# Point mutations in a nanobody directed at a thioredoxin-like protein

An isoleucine on an accessible β-strand, surrounded by acidic residues, marked the site examined here. The target was a thioredoxin-like fold domain-containing protein from the Terrabacteria group, and the binder was a 126-residue nanobody.

Target sequence: MNIKLVQKIKLDGNSCRKSAKVLNELKELNLLDKIDEIIAADERQQSDSKGFDLAKKYNVSSAPFFIVEKEGTTKIYTAYYRFMKDVFNIIVSEEDEISEMMAQNPELDYI

Starting nanobody: EVQLVESGGGLVQPGGSLRLSCAASGFTISDYSLSWVRQAPGKGLEWIGRIATDGDTDYNPSLKSLVTISRDNSKNTLYLQMNSLRAEDTATYYCARTIKISFGNSEPSDILILYWGQGTTVTVSS

The two are predicted to dock like this:
Amino acid sequence: MNIKLVQKIKLDGNSCRKSAKVLNELKELNLLDKIDEIIAADERQQSDSKGFDLAKKYNVSSAPFFIVEKEGTTKIYTAYYRFMKDVFNIIVSEEDEISEMMAQNPELDYI
Amino acid sequence: EVQLVESGGGLVQPGGSLRLSCAASGFTISDYSLSWVRQAPGKGLEWIGRIATDGDTDYNPSLKSLVTISRDNSKNTLYLQMNSLRAEDTATYYCARTIKISFGNSEPSDILILYWGQGTTVTVSS
């Protein structure tokens, strides 16, 4: 199983708040190294950003999102709680996760 | 408990070859991206190459012709084959669990190191 995480990098060079929170939570849960590749959707290099190319390929309109490849099948996760449940069998509070994701600077999460 | 134990270092003549081993315990090596890195005395870390979970390899372009990374999943062991060794290859060599960080399609990737071993020392000297 191969897991890629696409994160948004803002024009100031920092990760967007939602991407940073997801990375920090994976680190706190000791799951960060289950991620094979972290890929930038980089606003500073939109014409040569692997993350924007992948977002276009999979018709994804926001970051972060996950690309999971398993036995020739590709599945895209745009919801952190669903990724955690399906891939790691870890239950996160859906109400708290959804509320936090929606309450955090949504203008910075769009691709 | 996660452990990475490097071995196979030692003294080697210029132009020689050496194969380093990294015995992993506490995890299955095919489930993680693994890298070789090195640190020459008084210098920073230098990434050598990586083997991804699917077996794909990436190398530092300056070392690509000199090194080969492989693994034996039945022994839970990672290998680094080095050829045409030079005095500048004198360093401590580490294996590590790493994440690839990618930006553009044509840009070099960065590597985030999460766990590494104690290292094995290679000295290239006449």

All structures and effects on binding were computational predictions, not measurements. Numbering ran sequentially along each chain and followed no antibody scheme. Each design added one nanobody mutation to the parent sequence, meaning the best design up to that point.

## 1. R50K

Nanobody R50, in CDR2, only grazed target D36. Lysine was predicted to leave the binder about as potent as the parent sequence, which was retained. The lysine formed a salt bridge with D36, and the backbone of nanobody D31 hydrogen-bonded to target K34. These gains may have been offset elsewhere, as nanobody T53 lost contact with D36 and nanobody E107 lost its hydrogen bond to target Q45.

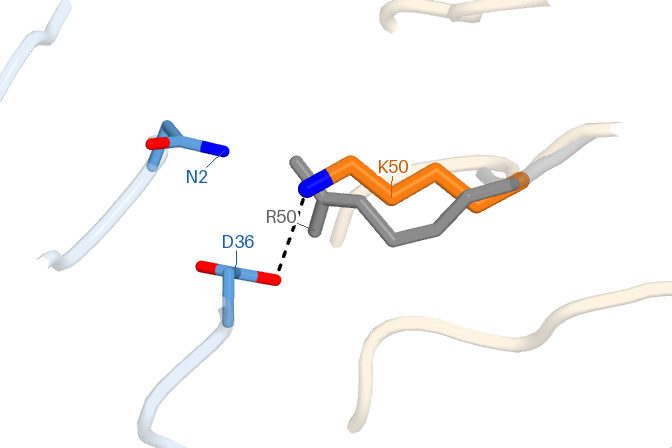
R50K with target N2 and D36 (blue), the old binder overlaid on the new pose, the old side chain in gray and the new in orange. In every panel, a dashed line is a polar contact in that particular model; the text counts only contacts that most of the models share.

## 2. I99R

In CDR3, I99 lay against target L32, D33, E37 and I38. The predicted affinity conferred by I99R trailed that of the parent sequence, and the mutation was dropped. No reliable binding pose emerged. Despite the nearby acids, the spot probably required a compact hydrophobic side chain against L32 and I38.

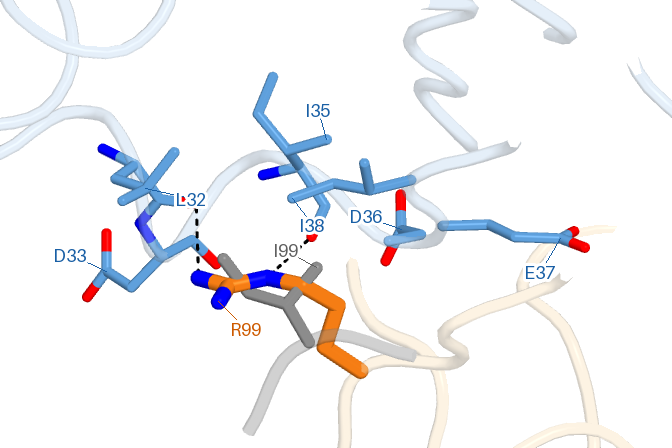
I99R with target L32, D33, I35, D36, E37 and I38.

## 3. Y32N

Asparagine replaced CDR1 Y32, which had rested on target D33 and K34 and hydrogen-bonded to the latter. Predicted binding held steady, and the parent sequence stayed. N32 scarcely reached either residue. Nanobody R97 gained packing on D33 while I99 lost it, and nanobody T53 disengaged from target D36. The aromatic ring appeared dispensable in this background.

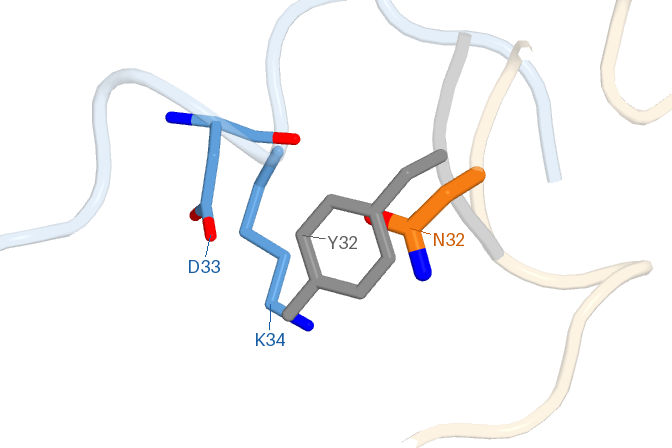
Y32N beside target D33 and K34.

## 4. K100R

CDR3 K100 paired its backbone with those of target D36 and I38 and packed against E37. Arginine rendered the modelled binder about equally potent and was not adopted. R100 kept these contacts, as expected for a conservative change at a position held largely through its main chain. Elsewhere, nanobody T53 lost contact with target D36, and nanobody I101 with target I38.

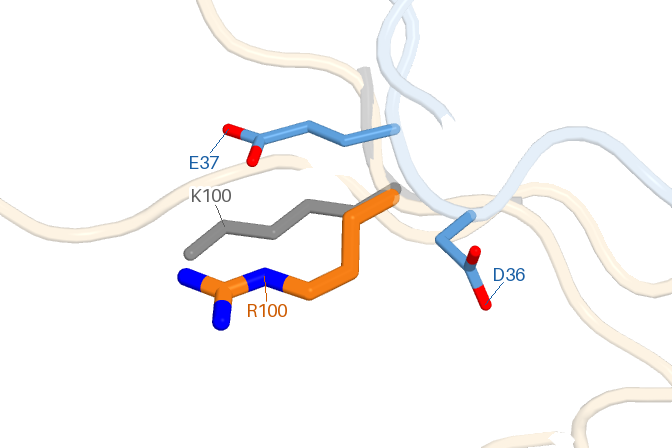
K100R alongside target D36 and E37.

## 5. T53S

CDR2 T53 packed against target D36 and hydrogen-bonded to it. The computed affinity with T53S exceeded that of the parent sequence, and this design became the new parent. S53 hydrogen-bonded to D36 through both side chain and backbone, and also to the backbone of target M1. Removing the threonine methyl group probably let the loop settle into better bonding geometry, although nanobody D54 now lay near the like charge of target E69.

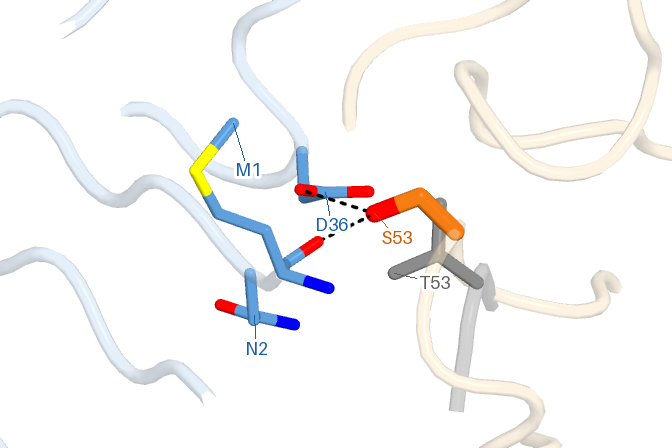
T53S with target M1, N2 and D36.

## 6. S53F

Nanobody S53, hydrogen-bonded to target M1 and D36, was next changed to phenylalanine. Predicted binding worsened, so serine stayed. F53 lay against target M1 and I3 without those bonds, and the surroundings rearranged. Nanobody R50 gained a salt bridge to D36, while nanobody D31 exchanged its salt bridge with target K34 for a backbone hydrogen bond. Nanobody D54 left target N2 and E69 to bond with the M1 backbone. The new contacts apparently did not replace the serine's polar network.

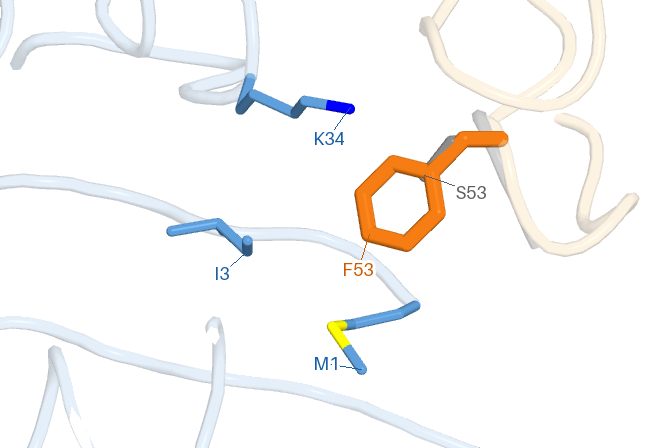
S53F with target M1, I3 and K34, the old binder overlaid on the new pose.

## 7. Y32R

Arginine replaced nanobody Y32, which lay across target D33 and K34. The mutation was predicted to render the binder less potent and was discarded. R32 formed a salt bridge with D33 but also pressed against the positively charged K34, which lost its salt bridge to nanobody D31. Since neutral asparagine had been tolerated earlier, the added charge was a likelier cause than loss of the ring.

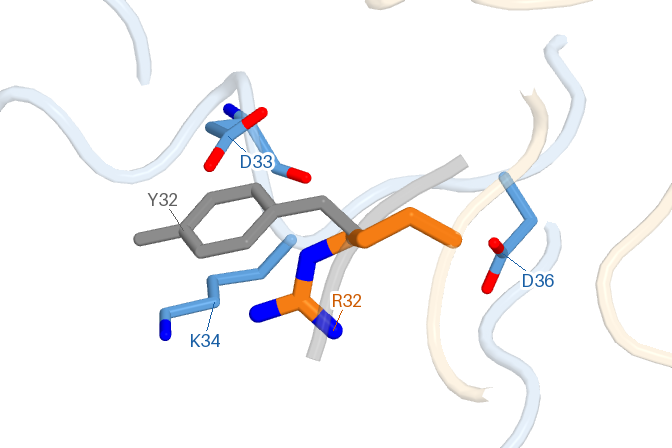
Y32R near target D33, K34 and D36.

## 8. L114D

L114, late in CDR3, rested against target D33. The predicted affinity with L114D fell far below that of the parent sequence, and leucine was kept. The model gave no dependable pose for this design. Aspartate probably both removed nonpolar packing and set a negative charge against the carboxylate of D33.

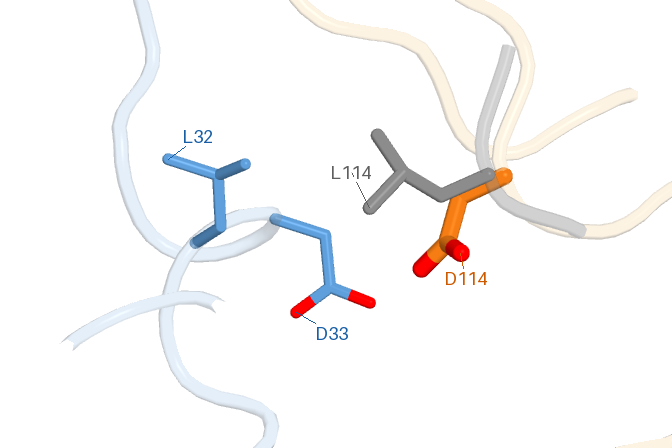
L114D beside target L32 and D33.

## 9. N105K

CDR3 N105 hydrogen-bonded to target D53 and, through its backbone, to target D48. With lysine there, computed binding was steady, and the parent sequence was unchanged. K105 packed against both aspartates, formed a salt bridge with D53, and hydrogen-bonded to the backbones of target S47 and D48. The cost of ordering and desolvating a flexible, charged side chain may have cancelled these additions.

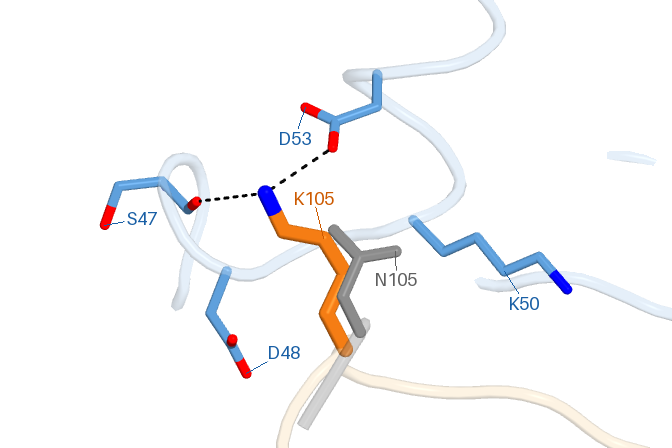
N105K with target S47, D48, K50 and D53.

## 10. R50H

Histidine replaced nanobody R50, which made only glancing contact with target D36. The binder was predicted to be less potent than the parent sequence, so arginine remained. H50 made no persistent target contact, although nanobody F103 gained packing on target A40. Together with the tolerance of lysine, this suggested that a long, positive side chain near D36 was useful even without close contact.

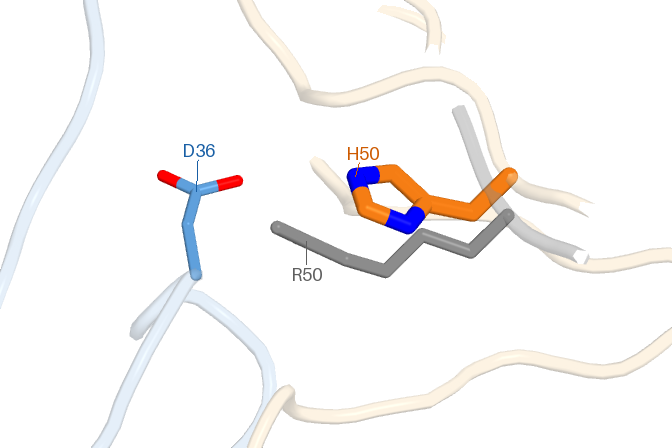
R50H with target D36.

## 11. D54F

CDR2 D54 packed against target N2 and sat near the negative charge of target E69. The modelled affinity conferred by D54F trailed that of the parent sequence, and the mutation was set aside. F54 removed the like-charge pairing and lay against target M1 and N2. These contacts did not explain the decline, though a large ring may have been poorly suited to this polar spot.

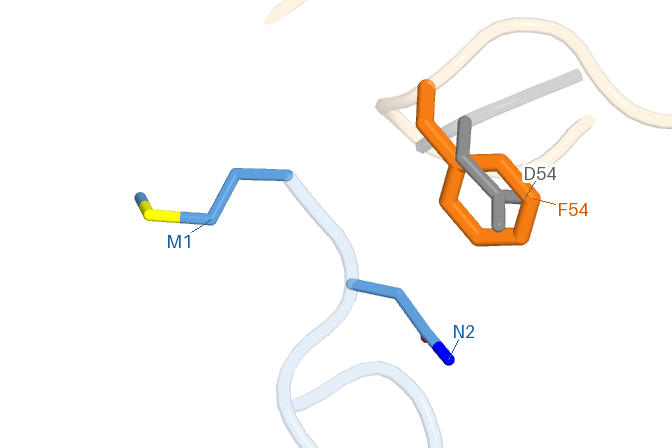
D54F beside target M1 and N2.

## 12. K100I

Nanobody K100, besides pairing with the backbones of target D36 and I38 and touching E37, lay near the like charge of target K50. Predicted binding worsened with isoleucine, and lysine was retained. I100 preserved the pairing and packing without the charge repulsion, and nanobody F103 gained contact with target A40, so the contacts offered no explanation. Because arginine had been tolerated, a positive charge may have helped through longer-range attraction to the acidic site.

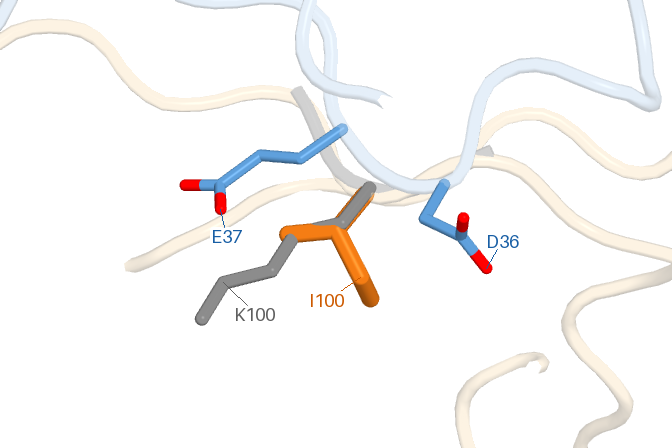
K100I alongside target D36 and E37.

## 13. D54N

Nanobody D54, against target N2 and near E69, was changed to its neutral amide counterpart. D54N was predicted to leave the binder about equally potent and was not carried forward. N54 kept the packing on N2 and shed the like-charge contact. That repulsion therefore seemed to cost little, and size or polarity probably mattered more here than charge.

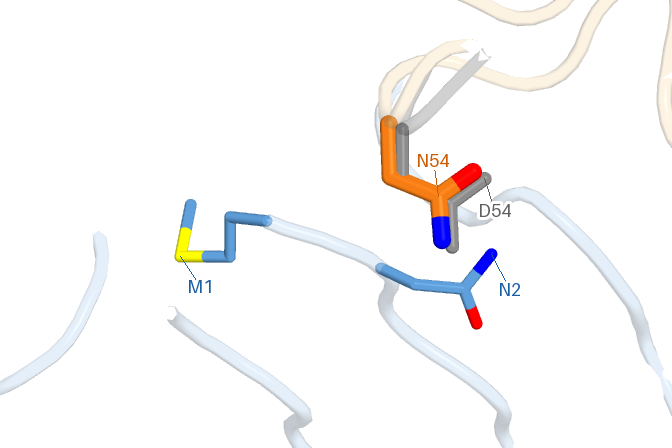
D54N beside target M1 and N2.

## 14. G104Y

CDR3 G104 only brushed target D48, S49 and K50. The predicted affinity conferred by G104Y exceeded that of the parent sequence, and the mutation joined T53S in a new parent. Y104 hydrogen-bonded to target D42 and packed against D42, Q45 and D48. Nanobody F103 gained packing on target A40, nanobody N105 a backbone pairing with target D48, and nanobody D31 packing on target K34. Tyrosine probably filled space left empty by glycine, with a hydroxyl suited to the acidic surroundings.

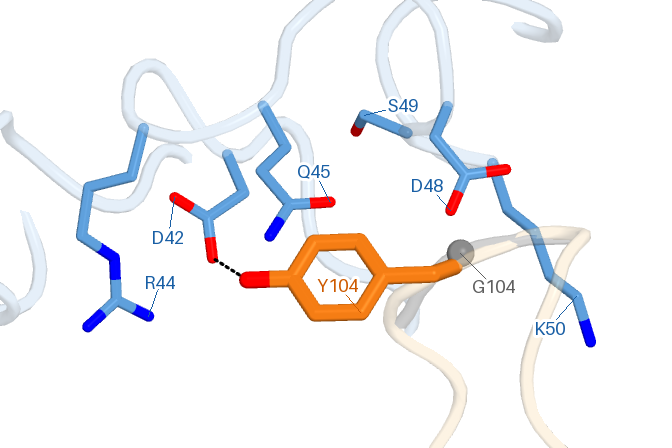
G104Y with target D42, R44, Q45, D48, S49 and K50.

## 15. I99K

Lysine replaced nanobody I99, which was still seated among target L32, D33, E37 and I38. Computed binding worsened sharply, and isoleucine stayed. As with arginine, the complex could not be modelled with confidence. Both results suggested that attraction to the neighboring acids could not substitute for hydrophobic fit.

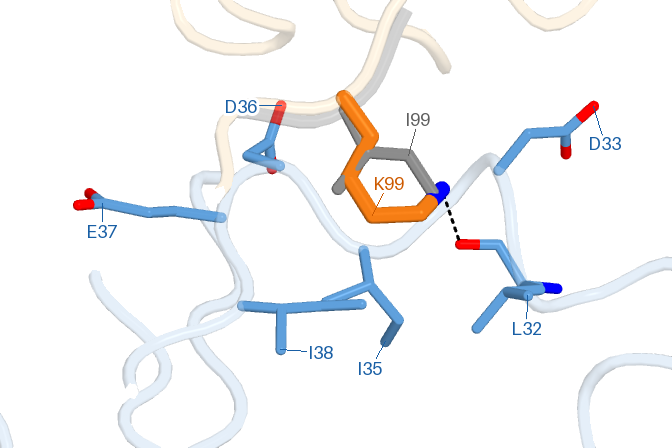
I99K with target L32, D33, I35, D36, E37 and I38.

## 16. S53T

Nanobody S53, bonded to target M1 and D36, was returned to threonine with Y104 in place. The reversion was predicted to render the binder less potent and was not kept. T53 retained the hydrogen bond to the M1 backbone but none to D36. Nanobody D31 also lost its packing and salt bridge with target K34, and nanobody D54 its packing on target N2. The extra methyl group again appeared to hinder close seating of the loop.

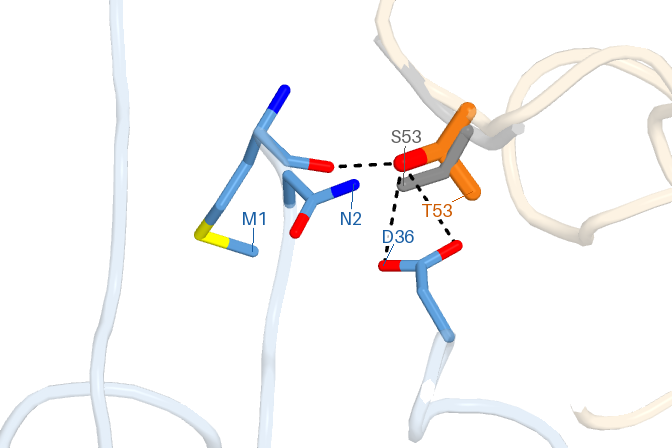
S53T with target M1, N2 and D36.

## Final design and preferences of the site

The best design carried T53S and G104Y. Its predicted binding was far better than that of the starting nanobody, and its interface was modelled with confidence.

Final nanobody: EVQLVESGGGLVQPGGSLRLSCAASGFTISDYSLSWVRQAPGKGLEWIGRIASDGDTDYNPSLKSLVTISRDNSKNTLYLQMNSLRAEDTATYYCARTIKISFYNSEPSDILILYWGQGTTVTVSS

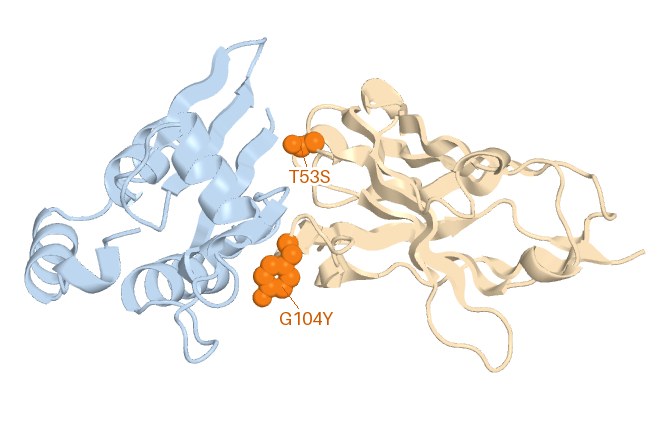
The final complex, with the target in pale blue, the binder in pale orange, and the side chains changed by T53S and G104Y as orange spheres.

The predictions favored a CDR3 running along the target's strand, with nanobody K100 and S102 pairing with the backbone of target D36, I38 and A40. Beside this pairing they favored hydrophobic side chains at nanobody positions 99 and 114, next to a salt bridge from nanobody R97 to target D33. Tyrosine at nanobody position 104 covered target D42, Q45 and D48, while a small, unbranched hydroxyl side chain at position 53 linked target M1 and D36. Long, positive side chains were preferred at nanobody positions 50 and 100, and a small polar one at 54.

The predictions disfavored positive charge at nanobody positions 99 and 32, aspartate at 114, and added bulk at 53 or 54. Although the site was acidic, no newly introduced lysine or arginine improved modelled binding. The predicted gains came from neutral side chains that appeared to fit the available space and offered a hydroxyl to a target aspartate.